Researcher: The target is ribosomal protein S18-alanine N-acetyltransferase from Bacillota.

Target sequence: MTIEPLLKEDLDSIILLEQELYLKPWQKKDFLYELEENPFAYYFKMVDNQKIIGYMGFWITFDIAQITKISICKAYQGKKLSYILMQDLEKRVRLAHCKSLSLEVRISNQVAIHVYQKCGFKIETLRKDYYDNHEDAYLMVKELNGNDYFSDRNEL

Starting binder sequence: MNEEFIKLLRELFKKYFGDKLTDPPFEFFANRVIELLEQGKEEEVKRGLAIYGFTDEDFKELLEAFKKQ

Computed backbone of the complex, before any changes:
Amino acid sequence: MTIEPLLKEDLDSIILLEQELYLKPWQKKDFLYELEENPFAYYFKMVDNQKIIGYMGFWITFDIAQITKISICKAYQGKKLSYILMQDLEKRVRLAHCKSLSLEVRISNQVAIHVYQKCGFKIETLRKDYYDNHEDAYLMVKELNGNDYFSDRNEL
Amino acid sequence: MNEEFIKLLRELFKKYFGDKLTDPPFEFFANRVIELLEQGKEEEVKRGLAIYGFTDEDFKELLEAFKKQ
């Protein structure tokens, strides 16, 4: 099992997983935009025996990161693989010296909220009417206690 | 929010990141710039902008527009 950069040639497989997992799946053009045009975006796939079983994406600007996707295919759910994927994501954003990591989640998705709380995220804000069905979202934030660039480098 | 500041920030965003980006990436970038400036963290903004290739003159113009409100 490996976590590798998401490539353009993976997208036909990713779109099938999107349609399996989401009521309003992203389209191929949305992923292509992220991979080819968005300088803040980073996307990765989880691979088991040459099969894509999960994927994730996040944006970084300055010292903050925001998760855009974190997904495990239905056949592999309930195996704690989402924690592995989240740990890898956090490792990458910490290497980029981010001070915080955030995400948005439907208030009805109590299973995901519980998972994110176990990962150290805290509910920060309620965003009303955030989703197409007028469902509210939580903004959840994890403070990373990022080191100051100068203190880590001992440049003074 | 000051319309002149946002217009300048979007112009500079297009200059350094290209004109194919949509509003969500711009908003992500812009909201952090504004948040840091509102906290008085001007040197952090200058340093972060420099990483993306913004010049000291770009930063001076942004800061001046921000303070006009």

Modeller: All structures and outcomes here are computed predictions, untested by experiment.

Researcher: In the first round, is the binder's F28W+E44K variant predicted to strengthen or weaken binding?

Modeller: Predicted to weaken it greatly. In the starting design, binder F28 in helix 2 nestles against target F40, W59, I60, T61, I64 and Q66, while binder E44 in helix 3 forms a salt bridge with target K99. The variant cannot be placed reliably. Tryptophan may be too bulky, and lysine may repel K99.

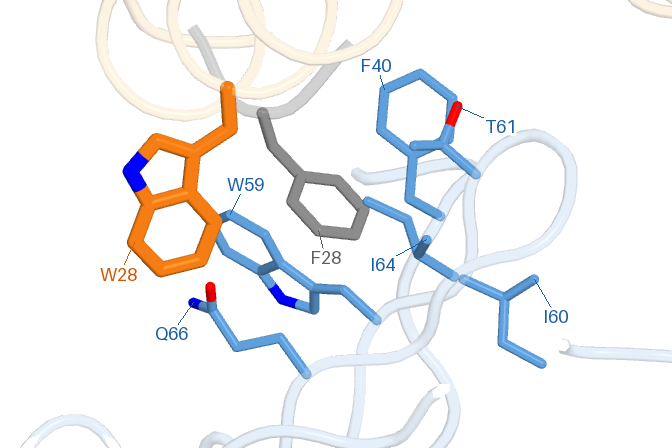
F28W overlaid on the earlier pose near target F40, W59 and I64, with the old side chain gray, the new one orange and target residues blue. These views use one predicted model apiece and draw its polar contacts as dashes; the text follows the consensus of the predictions, so the two can differ.

Researcher: What is the predicted verdict on F28E+R32V: tighter, looser or the same?

Modeller: Far looser, with no dependable pose. Binder R32, also in helix 2, normally lies against target F62 and I64 and pairs with target D63. Valine cannot form that salt bridge, and glutamate at binder position 28 probably suits the largely nonpolar surroundings poorly.

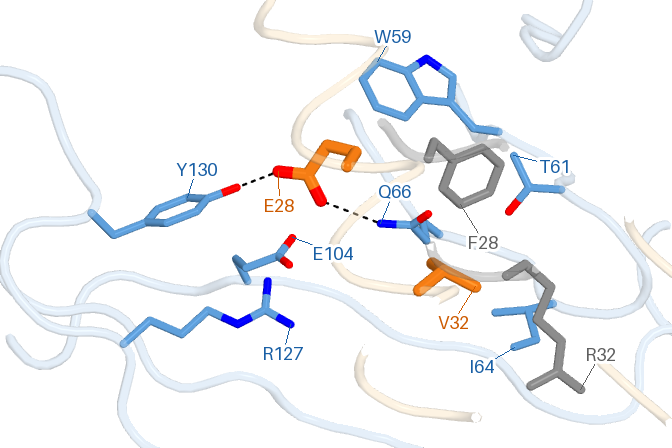
F28E+R32V with target W59, T61, I64 and Q66.

Researcher: Where do the predictions put P25F+F28Y: stronger binder, weaker binder or no change?

Modeller: A much weaker binder, of uncertain placement. Binder P25, early in helix 2, fits against target Y33, N38, F40 and W59. A large ring there, or an added hydroxyl at position 28, could crowd the interface.

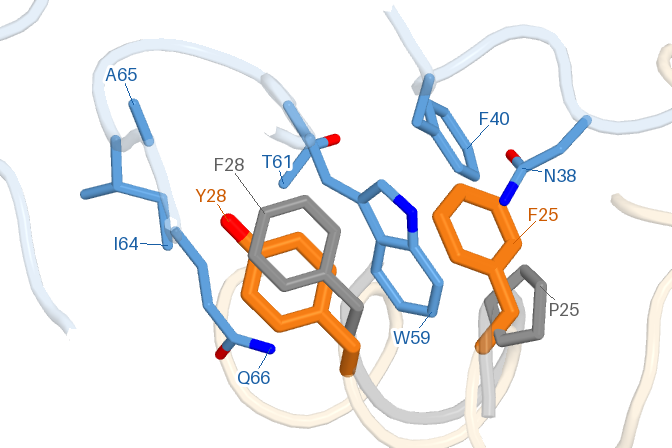
P25F+F28Y overlaid on the earlier pose near target N38, F40, W59 and Q66.

Researcher: Does F28M+Y52R leave predicted binding unchanged?

Modeller: No, it drops sharply, and no clear pose emerges. Binder Y52 in helix 3 ordinarily touches target F40 and hydrogen bonds to target T61. Both replacements exchange a flat ring for a flexible chain, which may cover this surface less well.

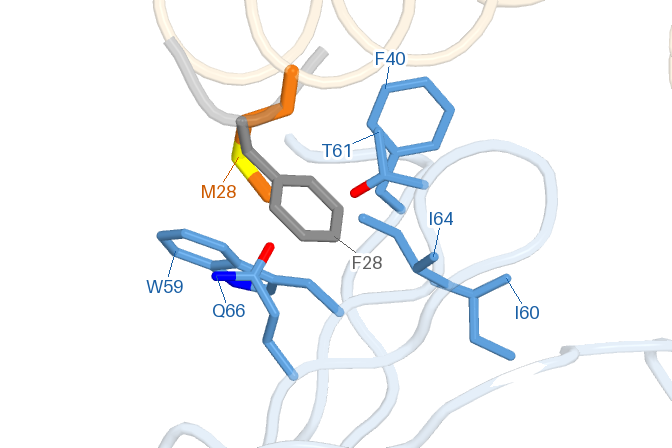
F28M among target F40, W59, I60, T61, I64 and Q66.

Researcher: Does modelled binding survive K20L+F28Y+Y52S intact?

Modeller: No, it weakens severely, leaving the pose unresolved. Binder K20, in the loop before helix 2, only grazes target Y33 and E37. The two aromatic positions are therefore likelier causes: one gains a hydroxyl, and the other loses its ring.

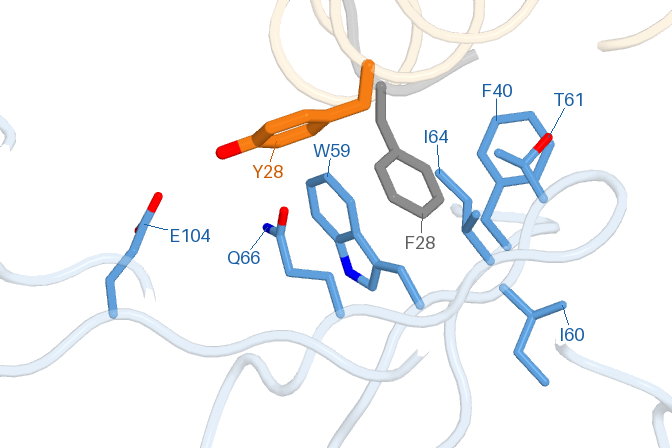
F28Y overlaid on the earlier pose near target F40, W59, Q66 and E104.

Researcher: Is F17W+L21E expected to strengthen or weaken binding?

Modeller: To weaken it greatly. Binder F17 in helix 1 contacts target P39 and F40, whereas tryptophan keeps only P39. In the binder loop, L21 trades packing against target Y33, E37 and P39 for glutamate's backbone hydrogen bond to Y33. Binder T22 also lets go of Y33. New contacts from binder K20 and D23 apparently cannot repay those losses.

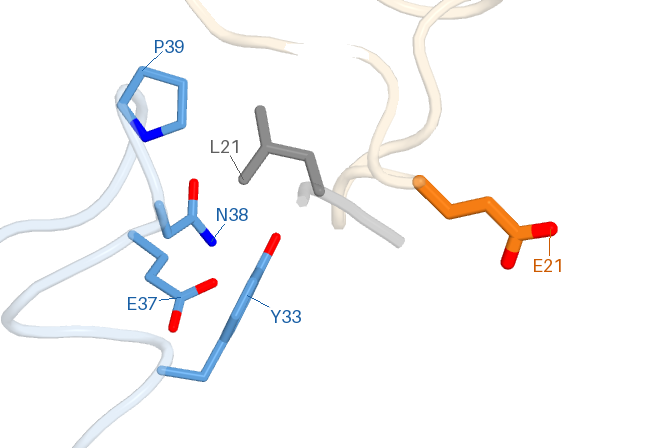
L21E beside target Y33, E37, N38 and P39.

Researcher: Is F13Y+F28I predicted to bind tighter, looser or the same?

Modeller: Much looser. Binder position 13 in helix 1 touches target F40 with either ring. Isoleucine at 28 keeps target W59, T61 and Q66 but misses F40, I60 and I64, and binder P25 loses target Y33 and N38. A short, branched chain seems unable to span the site as phenylalanine does.

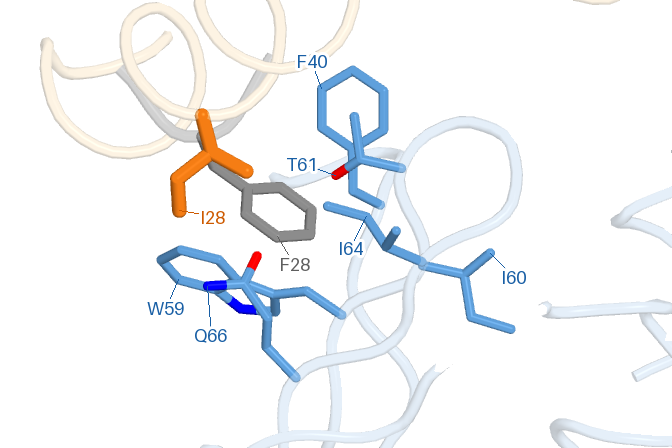
F28I among target F40, W59, I60, T61, I64 and Q66.

Researcher: Which predicted bin takes L21K+F28H+Y52W: stronger, weaker or no change?

Modeller: Weaker, by a wide margin. Lysine at binder position 21 holds no lasting contact, and histidine at 28 retains only target W59. Tryptophan at 52 lies against target F40 and F62 but lacks the hydrogen bond to T61. Making two hydrophobic positions polar plausibly strips away useful packing.

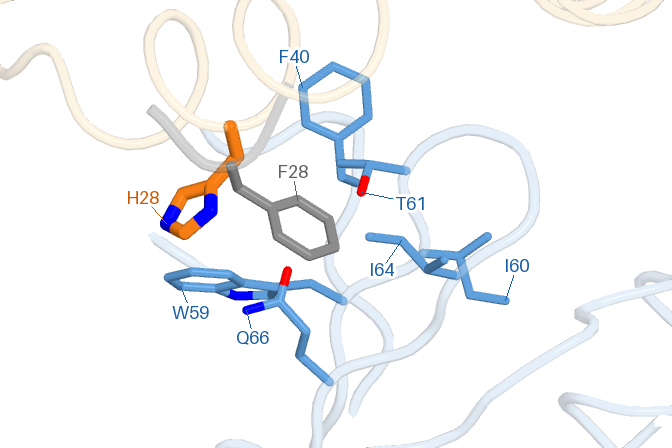
F28H with target F40, W59, T61 and I64.

Researcher: Does K20Y+V33F leave computed binding unchanged?

Modeller: No, it goes down. Tyrosine at binder position 20 settles against target E37, and position 33 in helix 2 still meets target F62. However, binder L21, F28 and L49 lose target E37, F40 and F62, respectively. The bigger side chains may displace their neighbours.

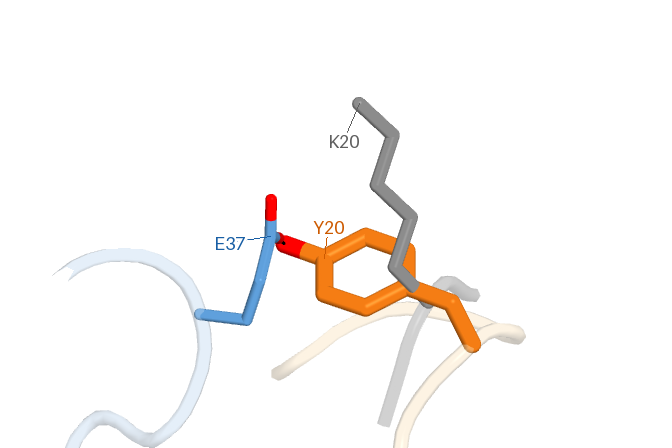
K20Y beside target E37.

Researcher: Does predicted binding survive T22K+P24R intact?

Modeller: Yes, and it improves, making this the running best. Binder position 24, at the start of helix 2, gives up proline's contact with target W59. Arginine instead reaches target E104 for a salt bridge, and both touches and hydrogen bonds to target Y130. Lysine at 22 loses threonine's side-chain hydrogen bond to target Y33 but keeps the backbone bond and packing. The new polar contacts may help, though neither replacement is tested alone.

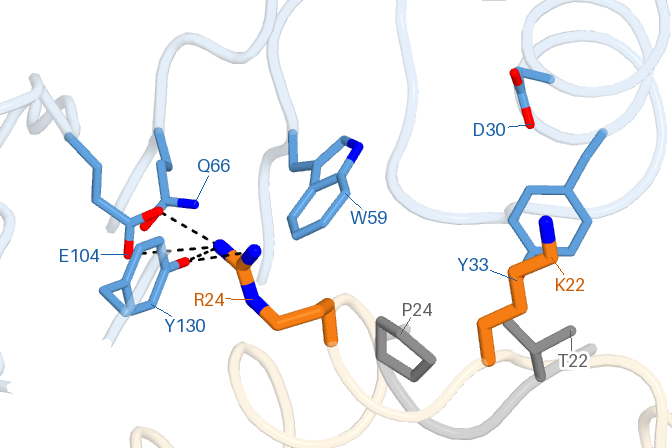
T22K+P24R with target Y33, W59, E104 and Y130.

Researcher: On that background, is R24M+E44F+G48L predicted to strengthen or weaken binding?

Modeller: To weaken it drastically, with no trustworthy placement. Methionine cannot reproduce binder R24's salt bridge to target E104. Binder E44 and G48 in helix 3 only brush target F62 in the running best, and enlarging both might crowd it.

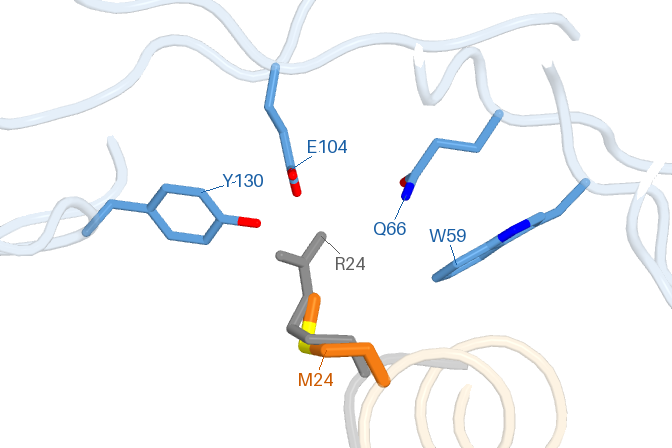
R24M near target W59, Q66, E104 and Y130.

Researcher: What is the modelled verdict on F13L+R32F: tighter, looser or the same?

Modeller: Looser. Binder F13 rests on target P39 and F40, while leucine finds no stable partner. Phenylalanine at 32 covers target T61, F62 and I64 but forfeits the salt bridge to D63. Binder K22 and R24 also lose target Y33 and E104, respectively, so the added packing seems insufficient compensation.

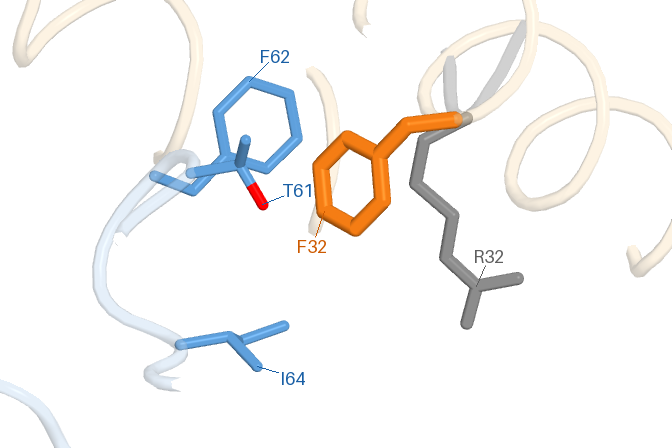
R32F near target T61, F62 and I64, with the old binder overlaid on the new pose.

Researcher: Do the predictions class R24Y+P25L as stronger, weaker or unchanged?

Modeller: Weaker. Tyrosine at binder position 24 meets target W59 in place of E104 and Y130. Leucine at 25 keeps proline's partners, yet binder F28 loses target I64 and A65. Proline's rigidity may help position helix 2, although this pair cannot establish that.

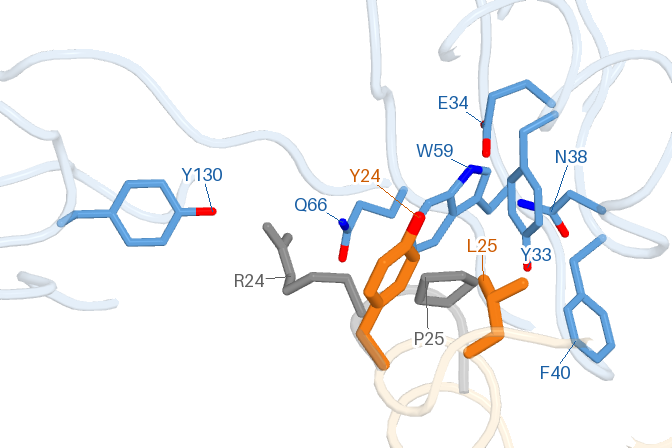
R24Y+P25L with target Y33, N38, F40, W59 and Y130.

Researcher: Does L36V+L49K leave expected binding unchanged?

Modeller: No, it falls steeply. Binder L36 in helix 2 and L49 in helix 3 both contact target F62. Valine preserves its contact, but lysine does not, and binder P25 loses target Y33 and F40. A charge probably disrupts the hydrophobic cluster around F62.

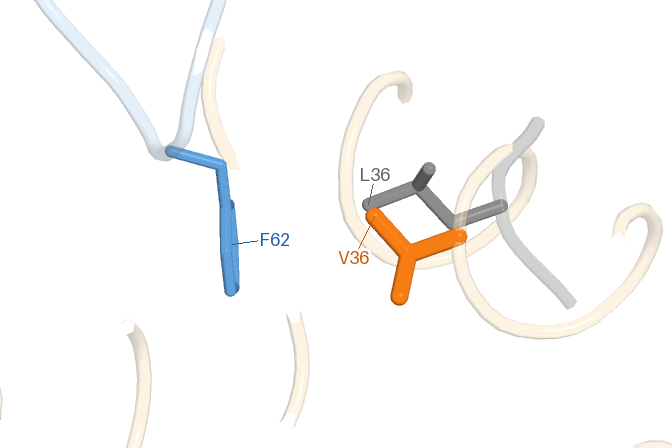
L36V beside target F62.

Researcher: Does computed binding come through F13Y+F28H+L36Q intact?

Modeller: No, it weakens. Tyrosine at binder position 13 keeps target F40 but loses P39. Histidine at 28 hydrogen bonds to target Q66 and still touches W59, yet gives up I60, T61, I64 and A65. Glutamine at 36 leaves target F62. The new hydrogen bond appears a poor exchange for so much packing.

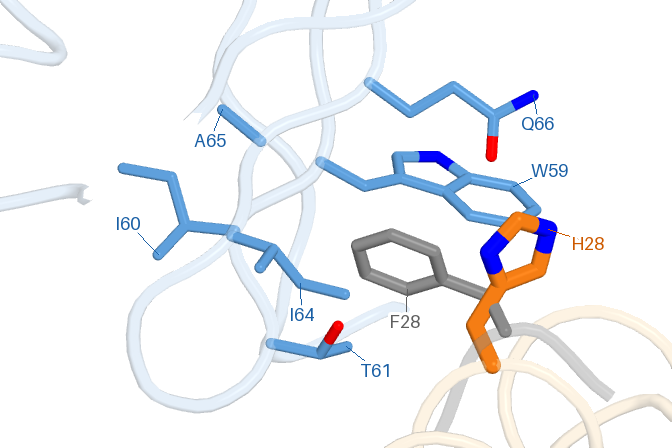
F28H among target W59, I60, T61, I64, A65 and Q66.

Researcher: Is L21V+R24K+E44P predicted to strengthen or weaken binding?

Modeller: Predicted to strengthen it, and this becomes the running best. Binder position 21 shifts from target F40 to P39, while binder F17 and F28 regain F40. Lysine at 24 lies on target W59 instead of E104 and Y130, and proline at 44 only skims target D148 and F150. Restored aromatic packing may explain the gain, but no single replacement can be credited.

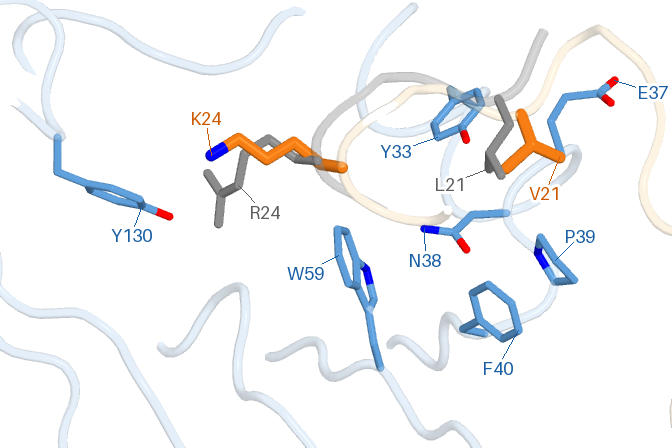
L21V+R24K with target P39, F40, W59 and Y130.

Researcher: From there, does F17L+K20V+P44F give tighter, looser or the same predicted binding?

Modeller: About the same, so the running best stays. Leucine at binder position 17 loses target P39 and F40, valine at 20 keeps target E37, and phenylalanine at 44 gains target F62 and D63. Binder Y52 loses its hydrogen bond to target T61. Gains and losses may cancel.

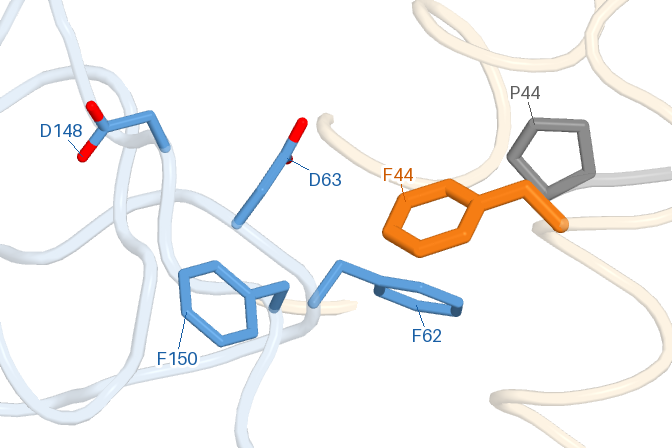
P44F near target F62, D63, D148 and F150.

Researcher: How do the predictions sort K20R+F28H+Y52R: stronger, weaker or no change?

Modeller: Far weaker, without a reliable pose. Arginine preserves binder K20's charge near target E37. The likelier trouble is replacing binder F28 and Y52, which both lean on target F40, with more polar side chains.

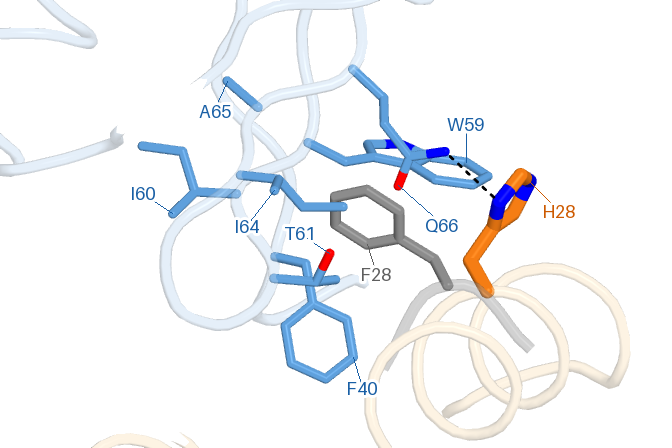
F28H near target F40, W59, I64 and Q66.

Researcher: Which design is best overall?

Modeller: The one from round sixteen, which carries L21V+T22K+P24K+E44P relative to the start and is predicted to bind better, with a confidently modelled interface.

Final binder sequence: MNEEFIKLLRELFKKYFGDKVKDKPFEFFANRVIELLEQGKEEPVKRGLAIYGFTDEDFKELLEAFKKQ

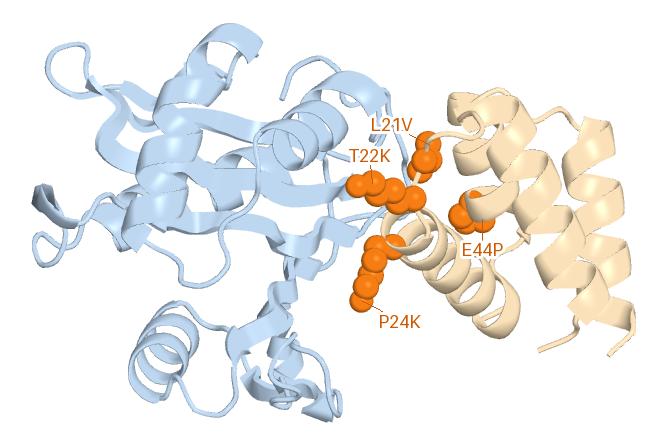
The whole final complex, with the target pale blue, the binder pale orange and side chains differing from the start as orange spheres.

Researcher: What does this target want from a binder?

Modeller: The predictions favor close hydrophobic packing around target F40, W59 and F62. Binder F28 is central: every variant replacing it fares worse, although each includes other replacements. The favored design surrounds it with compact P25 and aromatic F13, F29 and Y52, all touching target F40. Around target F62, it keeps aliphatic binder V33, L36 and L49, with binder R32 supplying a positive charge for target D63.

The edges allow more variety. The predictions favor valine at binder position 21 together with lysines at 22 and 24, against target P39, Y33 and W59, respectively. A salt bridge to target E104 appears optional, and binder positions 17, 20 and 44 tolerate some changes in combination. The predictions argue against resizing the ring at 28, enlarging P25, or putting polar and charged side chains into the hydrophobic contacts.